# Side-chain replacements in a minibinder against a DUF3558 protein

The starting design was an 80-residue minibinder that lay with one long loop across its target, a DUF3558 domain-containing protein from *Mycobacteroides*.

Target sequence: MTSLRAACALTLAITCASCGQPDRPEPVASEAPTSALAPLDLGRSDGTTFDPCHAFTPSELRNWGLTPQQVYAVGGVNTGLRGCEWESASNTEIWNLNMFVSNVTVQSMWDKGEKKIAVAGVDAAQHQEPEMCVVTLPAQRSSVSVNLGGDSGRAGIDLCAKAVEIAKGTLPKIPK

Starting binder: SNDRVFEATVGDDIYDVTVDDDDLMIIKSRKGGRLPPLNVLAVLGDPDYSDDDIIEYIKLVLKGVMPKKEIKEVKPRKTK

The two are predicted to dock like this:
């Protein structure tokens, strides 16, 4: 019974070492502190203030061929992704847009083999499949994915051309 | 490669999941579309995660039970 008390006392003595053991100071001392930001937590999506769910007017969404009412919204800055989905407005061209923010970067997507493309002079990543096209844009310290998906071959549009079109309209909304 | 690759059925949809050796997770719906790339350790919060933990994450994020216009906070990172 006295052994529990002795173990607790030794644990408190180790806490004294933390008084002389700074938990974070040395890891960031190698670079100018204002430019050497800590790596972002990839379990969050807080590297940009861009909000895909509220960035566009109903007219902008309709101009892309979307019904302006969101199907759903998910996540927040404290989760690994955040974003919204819209459905195409057509009865014959069936596709959707998912626009997400993630702290995974465009560089990471290039390093994994995604195609480098230019969108309005901005370097982006593209991934293409028969029923899907994803264009990933830089957004401050995060990325924004413009993700288009078809349904059972019913998209009826060039998904990558549409993804680039939407990406071009998205870039002016993304904070610098 | 050392990638973890598996297929997840969630409701009526099938997802192809790949996690590479840098913990980059790609989740693709067979109906079309893809989640943004995610760091699996960061979103699950447990280095000993399983395929079932990823499936539960998919259920929380992609197939949530909430109606339109409801924003749901995703909490895949539990202190287990």
């Amino acid at each position: 019974m006295t052994s529990l008390r002795a173990a607790c006392a030794l644990t408190l003595a180790i806490t004294c070492a933390s008084c002389g053991q700074p938990d974070r100071p040395e890891p960031v001392a190698s670079e100018a502190p204002t430019s050497a930001l800590a790596p972002l937590d990839l379990g969050r999506s807080d590297g940009t203030t861009f909000d895909p769910c509220h960035a566009f007017t109903p007219s902008e969404l309709r101009n892309w061929g979307l019904t302006p009412q969101q199907v759903y919204a998910v996540g927040g800055v404290n989760t690994g992704l955040r974003g919204c989905e819209w459905e195409s407005a057509s009865n014959t061209e069936i596709w959707n847009l998912n626009m997400f923010v993630s702290n995974v970067t465009v560089q990471s997507m290039w390093d994994k083999g995604e195609k480098k493309i230019a969108v309005a002079g901005v370097d982006a990543a593209q991934h293409q499949e028969p029923e899907m096209c994803v264009v990933t844009l830089p957004a401050q310290r995060s990325s924004v994915s413009v993700n288009l998906g078809g349904d059972s071959g019913r998209a009826g549009i060039d998904l990558c051309a549409k993804a680039v079109e939407i990406a071009k309209g998205t870039l002016p909304k993304i904070p610098k | 490669s050392n990638d973890r690759v598996f297929e997840a059925t969630v409701g009526d949809d099938i997802y192809d999941v790949t996690v590479d050796d840098d913990d980059l997770m790609i989740i693709k719906s067979r109906k079309g579309g893809r989640l943004p790339p995610l760091n699996v350790l960061a979103v699950l919060g447990d280095p000993d995660y399983s395929d079932d933990d990823i499936i539960e994450y998919i259920k929380l994020v992609l197939k949530g039970v909430m109606p339109k216009k409801e924003i749901k906070e995703v909490k895949p990172r539990k202190t287990k």

In that loop, Arg34 formed a salt bridge with target Glu114, Leu35 and Pro36 covered target Leu81 and Phe100, and Pro37 rested on target Met109. Elsewhere, binder Asp22 and Lys28 paired with target Lys112 and Glu129, respectively.

All structures and changes in binding came from computation, not experiment. Each trial altered the current lead, the best binder up to that point.

## Trial 1: p.Leu35Val, p.Asn39Asp

In the binder's loop, Leu35 touched target Leu81 and Phe100, and Asn39 touched target Leu42. In the prediction, the pair seemed to hurt binding badly and was dropped. No reliable complex emerged. Shorter valine may have covered less hydrophobic surface in this setting, but neither replacement was tested alone.

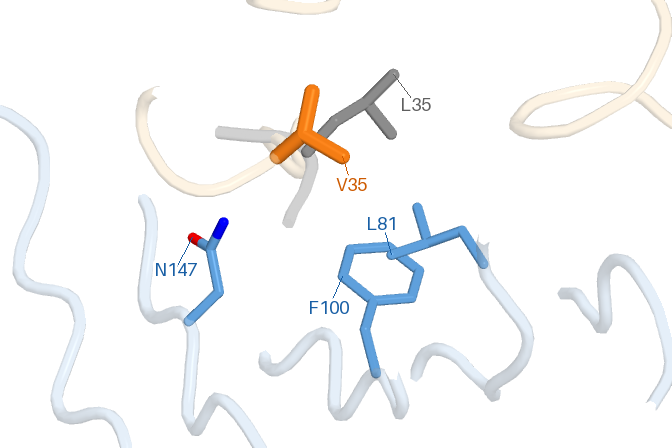
The p.Leu35Val site, with the old side chain gray, the new one orange, and target Leu81, Phe100 and Asn147 blue. Here and below, any dashes link polar atoms that lie close in one sampled model; some don't hold up in repeat predictions, and the text doesn't count them.

## Trial 2: p.Gly33Phe, p.Arg34Tyr, p.Val65Leu

Binder Gly33 grazed target Met132, Arg34 paired with target Glu114, and helical Val65 had no lasting contact. Had these replacements been adopted, the target would have been held more weakly, by prediction. The binder's placement became uncertain; tyrosine cannot form arginine's salt bridge, but its share of the loss was unknown.

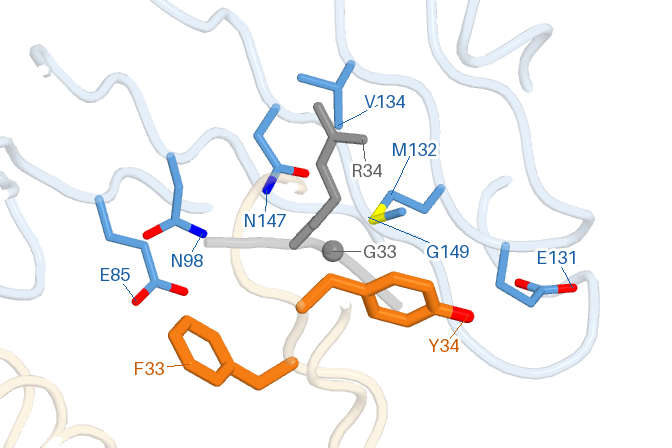
The p.Arg34Tyr and p.Gly33Phe sites near target Asn98, Met132, Val134 and Asn147.

## Trial 3: p.Gly32Thr, p.Val43Ser, p.Ile71His

Binder loop residue Gly32 skimmed target Gly149 and Gly150, helical Val43 brushed target Leu42, and Ile71 had no regular partner. The predicted effect on affinity was strongly detrimental, so the lead stood. No dependable pose resulted; threonine may have restricted a turn that needed glycine's flexibility.

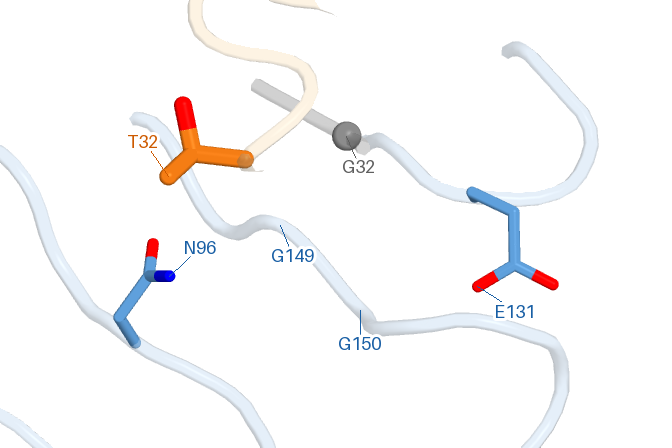
The p.Gly32Thr site beside target Gly149 and Gly150.

## Trial 4: p.Ile26Phe, p.Ala42His, p.Glu70Asp

Of these binder residues, only Ala42, in the first helix, made steady contact, against target Leu42. The variant was expected to bind far less tightly than the current lead and was discarded. It could not be placed reliably, perhaps because histidine crowded the space alanine had occupied.

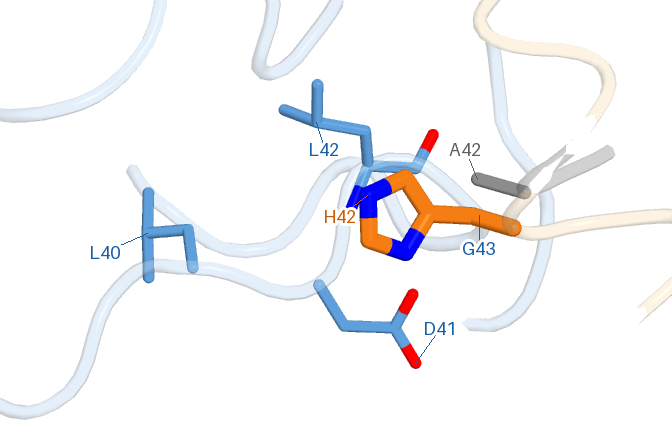
The p.Ala42His variant laid onto the earlier pose, near target Asp41, Leu42 and Gly43.

## Trial 5: p.Leu35Lys, p.Lys68Ser, p.Glu73Tyr

Binder Leu35 covered target Leu81 and Phe100, whereas Lys68 and Glu73 lacked stable contacts. Predicted binding deteriorated sharply, leaving the lead unchanged. No convincing complex formed, and placing lysine's charge on a hydrophobic patch was a plausible cause.

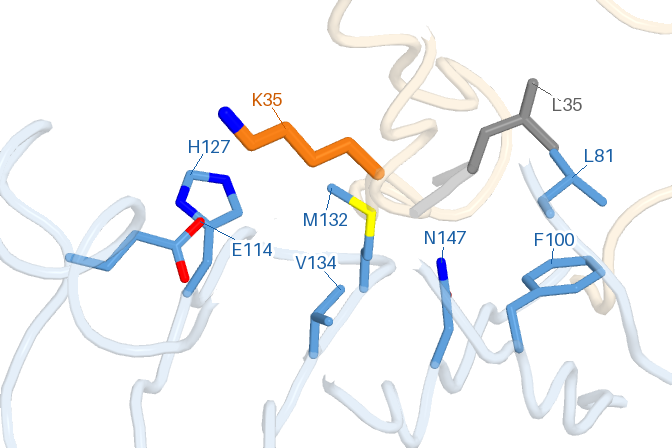
The p.Leu35Lys variant laid onto the earlier pose, near target Leu81 and Phe100.

## Trial 6: p.Ile26Phe, p.Gly33Phe, p.Asn39Asp

Ile26, in the binder's third strand, had no steady partner; Gly33 grazed target Met132, Asn147 and Gly149, and Asn39 met target Leu42. In the prediction, this set seemed to help binding greatly, and it became the current lead.

The binder shifted, bringing Phe26 against target Lys112 and Phe33 against target Asn98 and Phe100, while Asp39 still met target Leu42. The rings probably buried more surface. Each replacement had already appeared in a losing set, so the combination mattered.

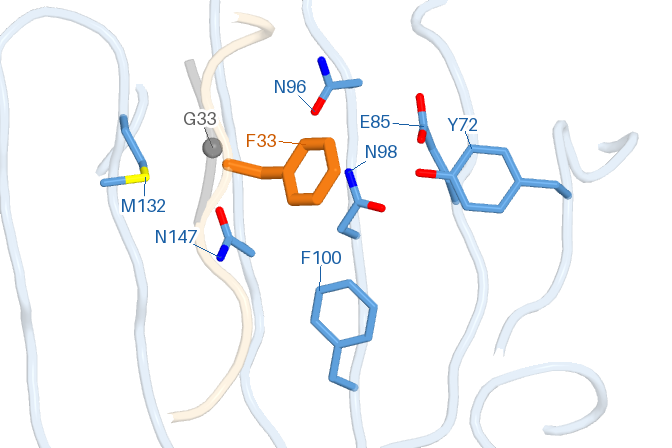
The p.Gly33Phe site near target Asn98, Phe100, Met132 and Asn147.

## Trial 7: p.Thr9Glu, p.Arg34Tyr, p.Leu60Asp

Binder Arg34 bridged to target Glu114 and lay along target His127, Met132 and Val134; Thr9 and Leu60 made no sustained contact. Adopting the set would have loosened the predicted hold considerably, so it was rejected. Without a trustworthy pose, contacts could not explain the loss.

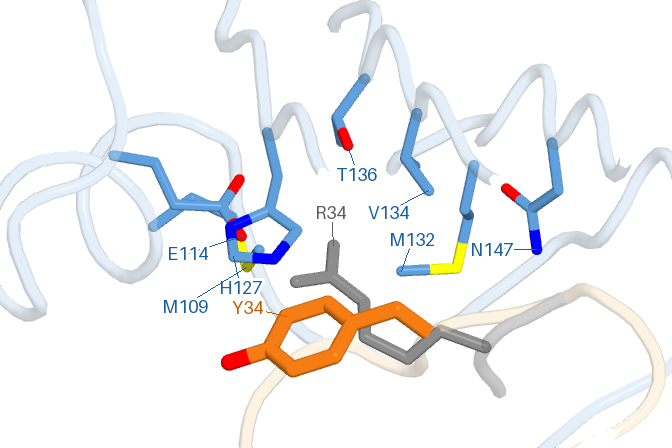
The p.Arg34Tyr site among target Glu114, His127, Met132 and Val134.

## Trial 8: p.Leu35Val, p.Leu60Asp, p.Val65Leu

Binder Leu35 still covered target Leu81 and Phe100, while Leu60 and Val65, in the second helix, lacked steady partners. The computed effect on affinity was beneficial, and all three replacements entered the current lead.

In a shifted pose, Val35 kept only target Leu81, Asp60 brushed target Thr79, and Leu65 reached target Val74 and Phe100. Binder Tyr57 and Gly64 gained hydrogen bonds to the backbones of target Thr79 and Gly75, respectively. Engaging this helix probably outweighed the contacts lost with target Leu42 and Val134.

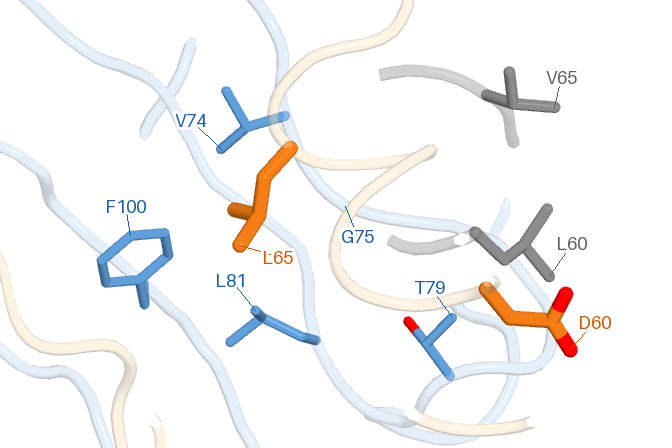
The p.Val65Leu and p.Leu60Asp sites, with the old binder laid onto the new pose, near target Val74, Thr79 and Phe100.

## Trial 9: p.Thr18Ile, p.Met25Leu, p.Arg34Tyr

Binder strand residues Thr18 and Met25 had no lasting contacts; Arg34 engaged target Glu114, His127, Met132 and Asn147. The variant was expected to bind much less tightly than the current lead and was set aside.

Tyr34 occupied the same site without the salt bridge, and the new strand residues remained unengaged. The binder shifted, and its Tyr57 and Val61 left target Thr79, which may explain the decline.

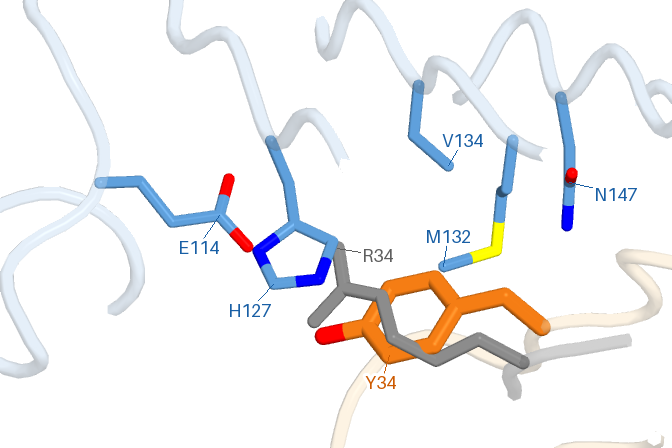
The p.Arg34Tyr site with target Glu114, His127, Met132, Val134 and Asn147.

## Trial 10: p.Asp20Tyr, p.Pro37Ile

Asp20, in the binder's second strand, formed a salt bridge with target Lys112, and Pro37 sat against target Val104 and Met109. Modelled binding deteriorated severely, and the lead was retained. No settled pose was found; losing either the charge pair or proline's rigidity could have been responsible.

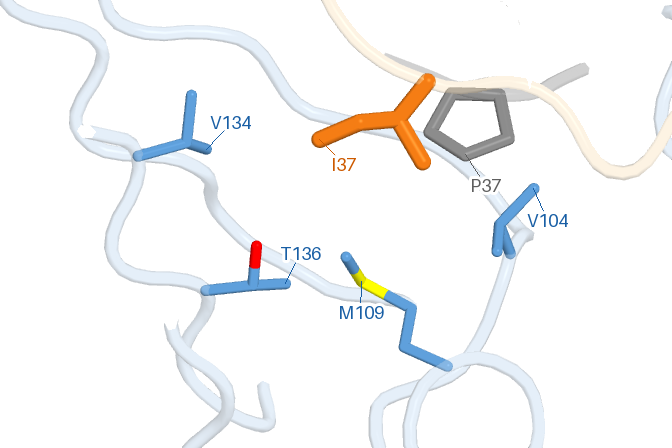
The p.Pro37Ile site beside target Val104 and Met109.

## Trial 11: p.Phe26Lys, p.Leu65Ala

Binder Phe26 leaned on target Lys112, and Leu65 on target Val74 and Phe100. In the prediction, the pair seemed to hurt binding greatly and was not kept. The complex was unresolved, but lysine probably repelled target Lys112, and alanine was likely too short to reach the hydrophobic patch.

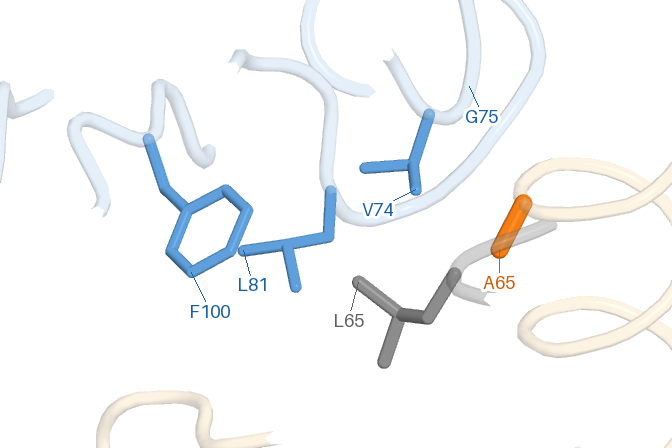
The p.Leu65Ala site facing target Val74, Leu81 and Phe100.

## Trial 12: p.Asp20Ile, p.Leu38Ile

Binder Asp20 paired with target Lys112, and loop residue Leu38 touched target Leu81. With these replacements, the target was predicted to be held far more weakly, so the lead stayed.

Ile38 met target Gly80 and Leu81, but Ile20 made only glancing contacts. As the pose moved, binder Asp23 replaced Asp22 at target Lys112, and binder Arg34 lost its salt bridge. Disrupted charge pairing was a likely cost.

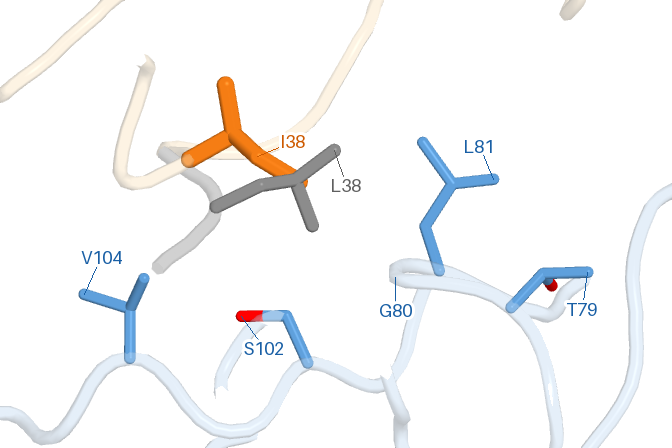
The p.Leu38Ile site beside target Gly80 and Leu81.

## Trial 13: p.Arg34Tyr, p.Met66Asn

Binder Arg34 engaged target Glu114, His127, Met132 and Asn147; Met66, just beyond the second helix, had no steady partner. The predicted effect on affinity was beneficial, and the variant became the current lead.

Tyr34 lay against target Met132, Val134 and Asn147, while Asn66 stayed unengaged. Binder Val35 lost target Leu81, and binder Gly64 lost its hydrogen bond. These contacts did not readily explain the gain, and tyrosine's earlier losses suggested that its value depended on the accompanying replacements.

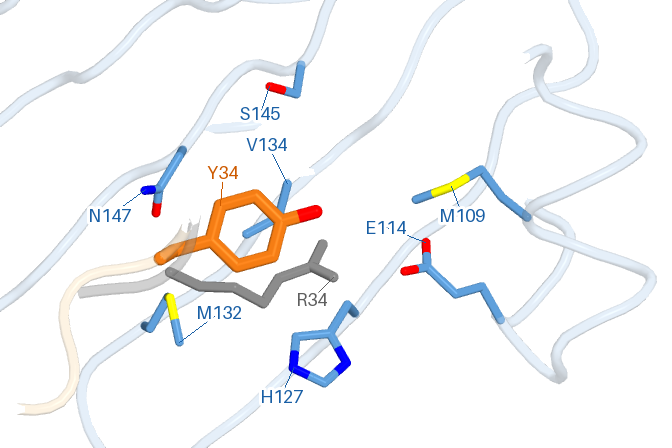
The p.Arg34Tyr site near target Glu114, Met132, Val134 and Asn147.

## Trial 14: p.Asp20Gln, p.Ala42Asp, p.Gly64Leu

Binder Asp20 paired with target Lys112, Ala42 skimmed target Arg44, and Gly64 grazed target Val74. The variant was expected to bind far less tightly than the current lead and was discarded.

Asp42 gained a salt bridge to target Arg44, and Leu64 reached target Val74 and Thr79. However, target Lys112 lost its interactions with binder Asp20, Asp22 and Phe26, pairing instead with binder Asp21 and Asp23. That rearrangement may have outweighed the additions.

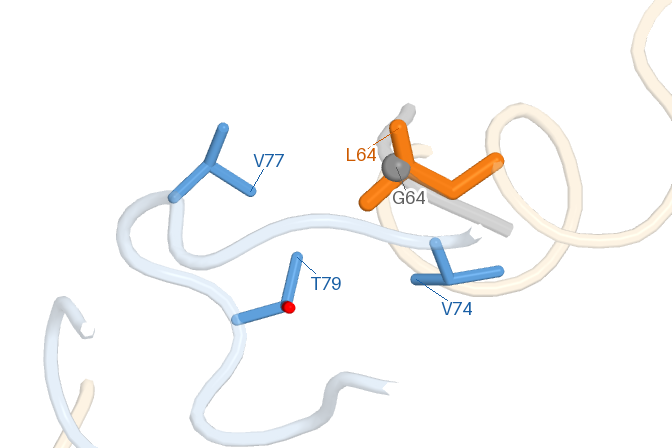
The p.Gly64Leu site beside target Val74, Val77 and Thr79.

## Trial 15: p.Tyr34Arg, p.Leu65Val

Binder Tyr34 touched target Met132, Val134 and Asn147, while Leu65 covered target Val74, Leu81 and Phe100. Computed binding deteriorated greatly, and neither reversion was kept.

Arg34 recovered its salt bridge, but Val65 lost steady contact. The shifted binder also gave up hydrogen bonds to target Ser102 and Asn103. The restored charge pair apparently could not offset these losses.

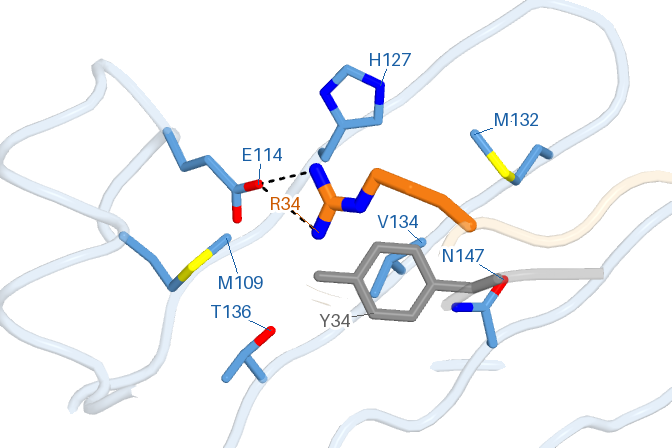
The p.Tyr34Arg site, with the old binder laid onto the new pose, near target Glu114, His127 and Met132.

## The final design

The best design came from trial 13 and was predicted to bind far better than the start, with a confidently modelled interface. It carried p.Ile26Phe, p.Gly33Phe, p.Arg34Tyr, p.Leu35Val, p.Asn39Asp, p.Leu60Asp, p.Val65Leu and p.Met66Asn.

Final binder: SNDRVFEATVGDDIYDVTVDDDDLMFIKSRKGFYVPPLDVLAVLGDPDYSDDDIIEYIKDVLKGLNPKKEIKEVKPRKTK

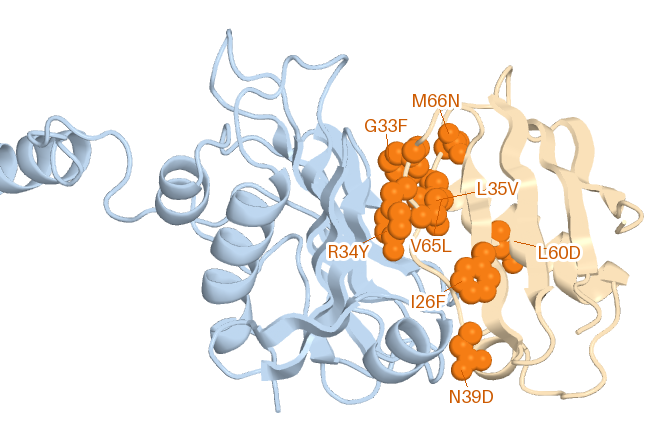
The final complex, with the target pale blue, the binder pale orange, and side chains that differ from the start as orange spheres.

## What the target wanted from a binder

Because replacements always came in groups, preferences at single positions remained inferences. The predictions favored hydrophobic cover over target Val74, Leu81 and Phe100, supplied by binder Phe33, Pro36, Leu38 and Leu65, where leucine reached farther than valine. Binder Pro37 and Asp39 added backbone hydrogen bonds to target Ser102 and Asn103, while binder Tyr57 and Val61 held target Thr79.

Around target Lys112, the predictions favored acidic side chains at binder positions 20 and 22, beside nonpolar Leu24 and Phe26. Binder position 34 suited a large side chain against target Met132, either arginine or tyrosine depending on context.

The predictions disfavored sets that removed binder Asp20, Gly32 or Pro37, shortened Leu65, enlarged Ala42, or put lysine at position 26 or 35. New contacts were no guarantee of improvement when established ones were displaced.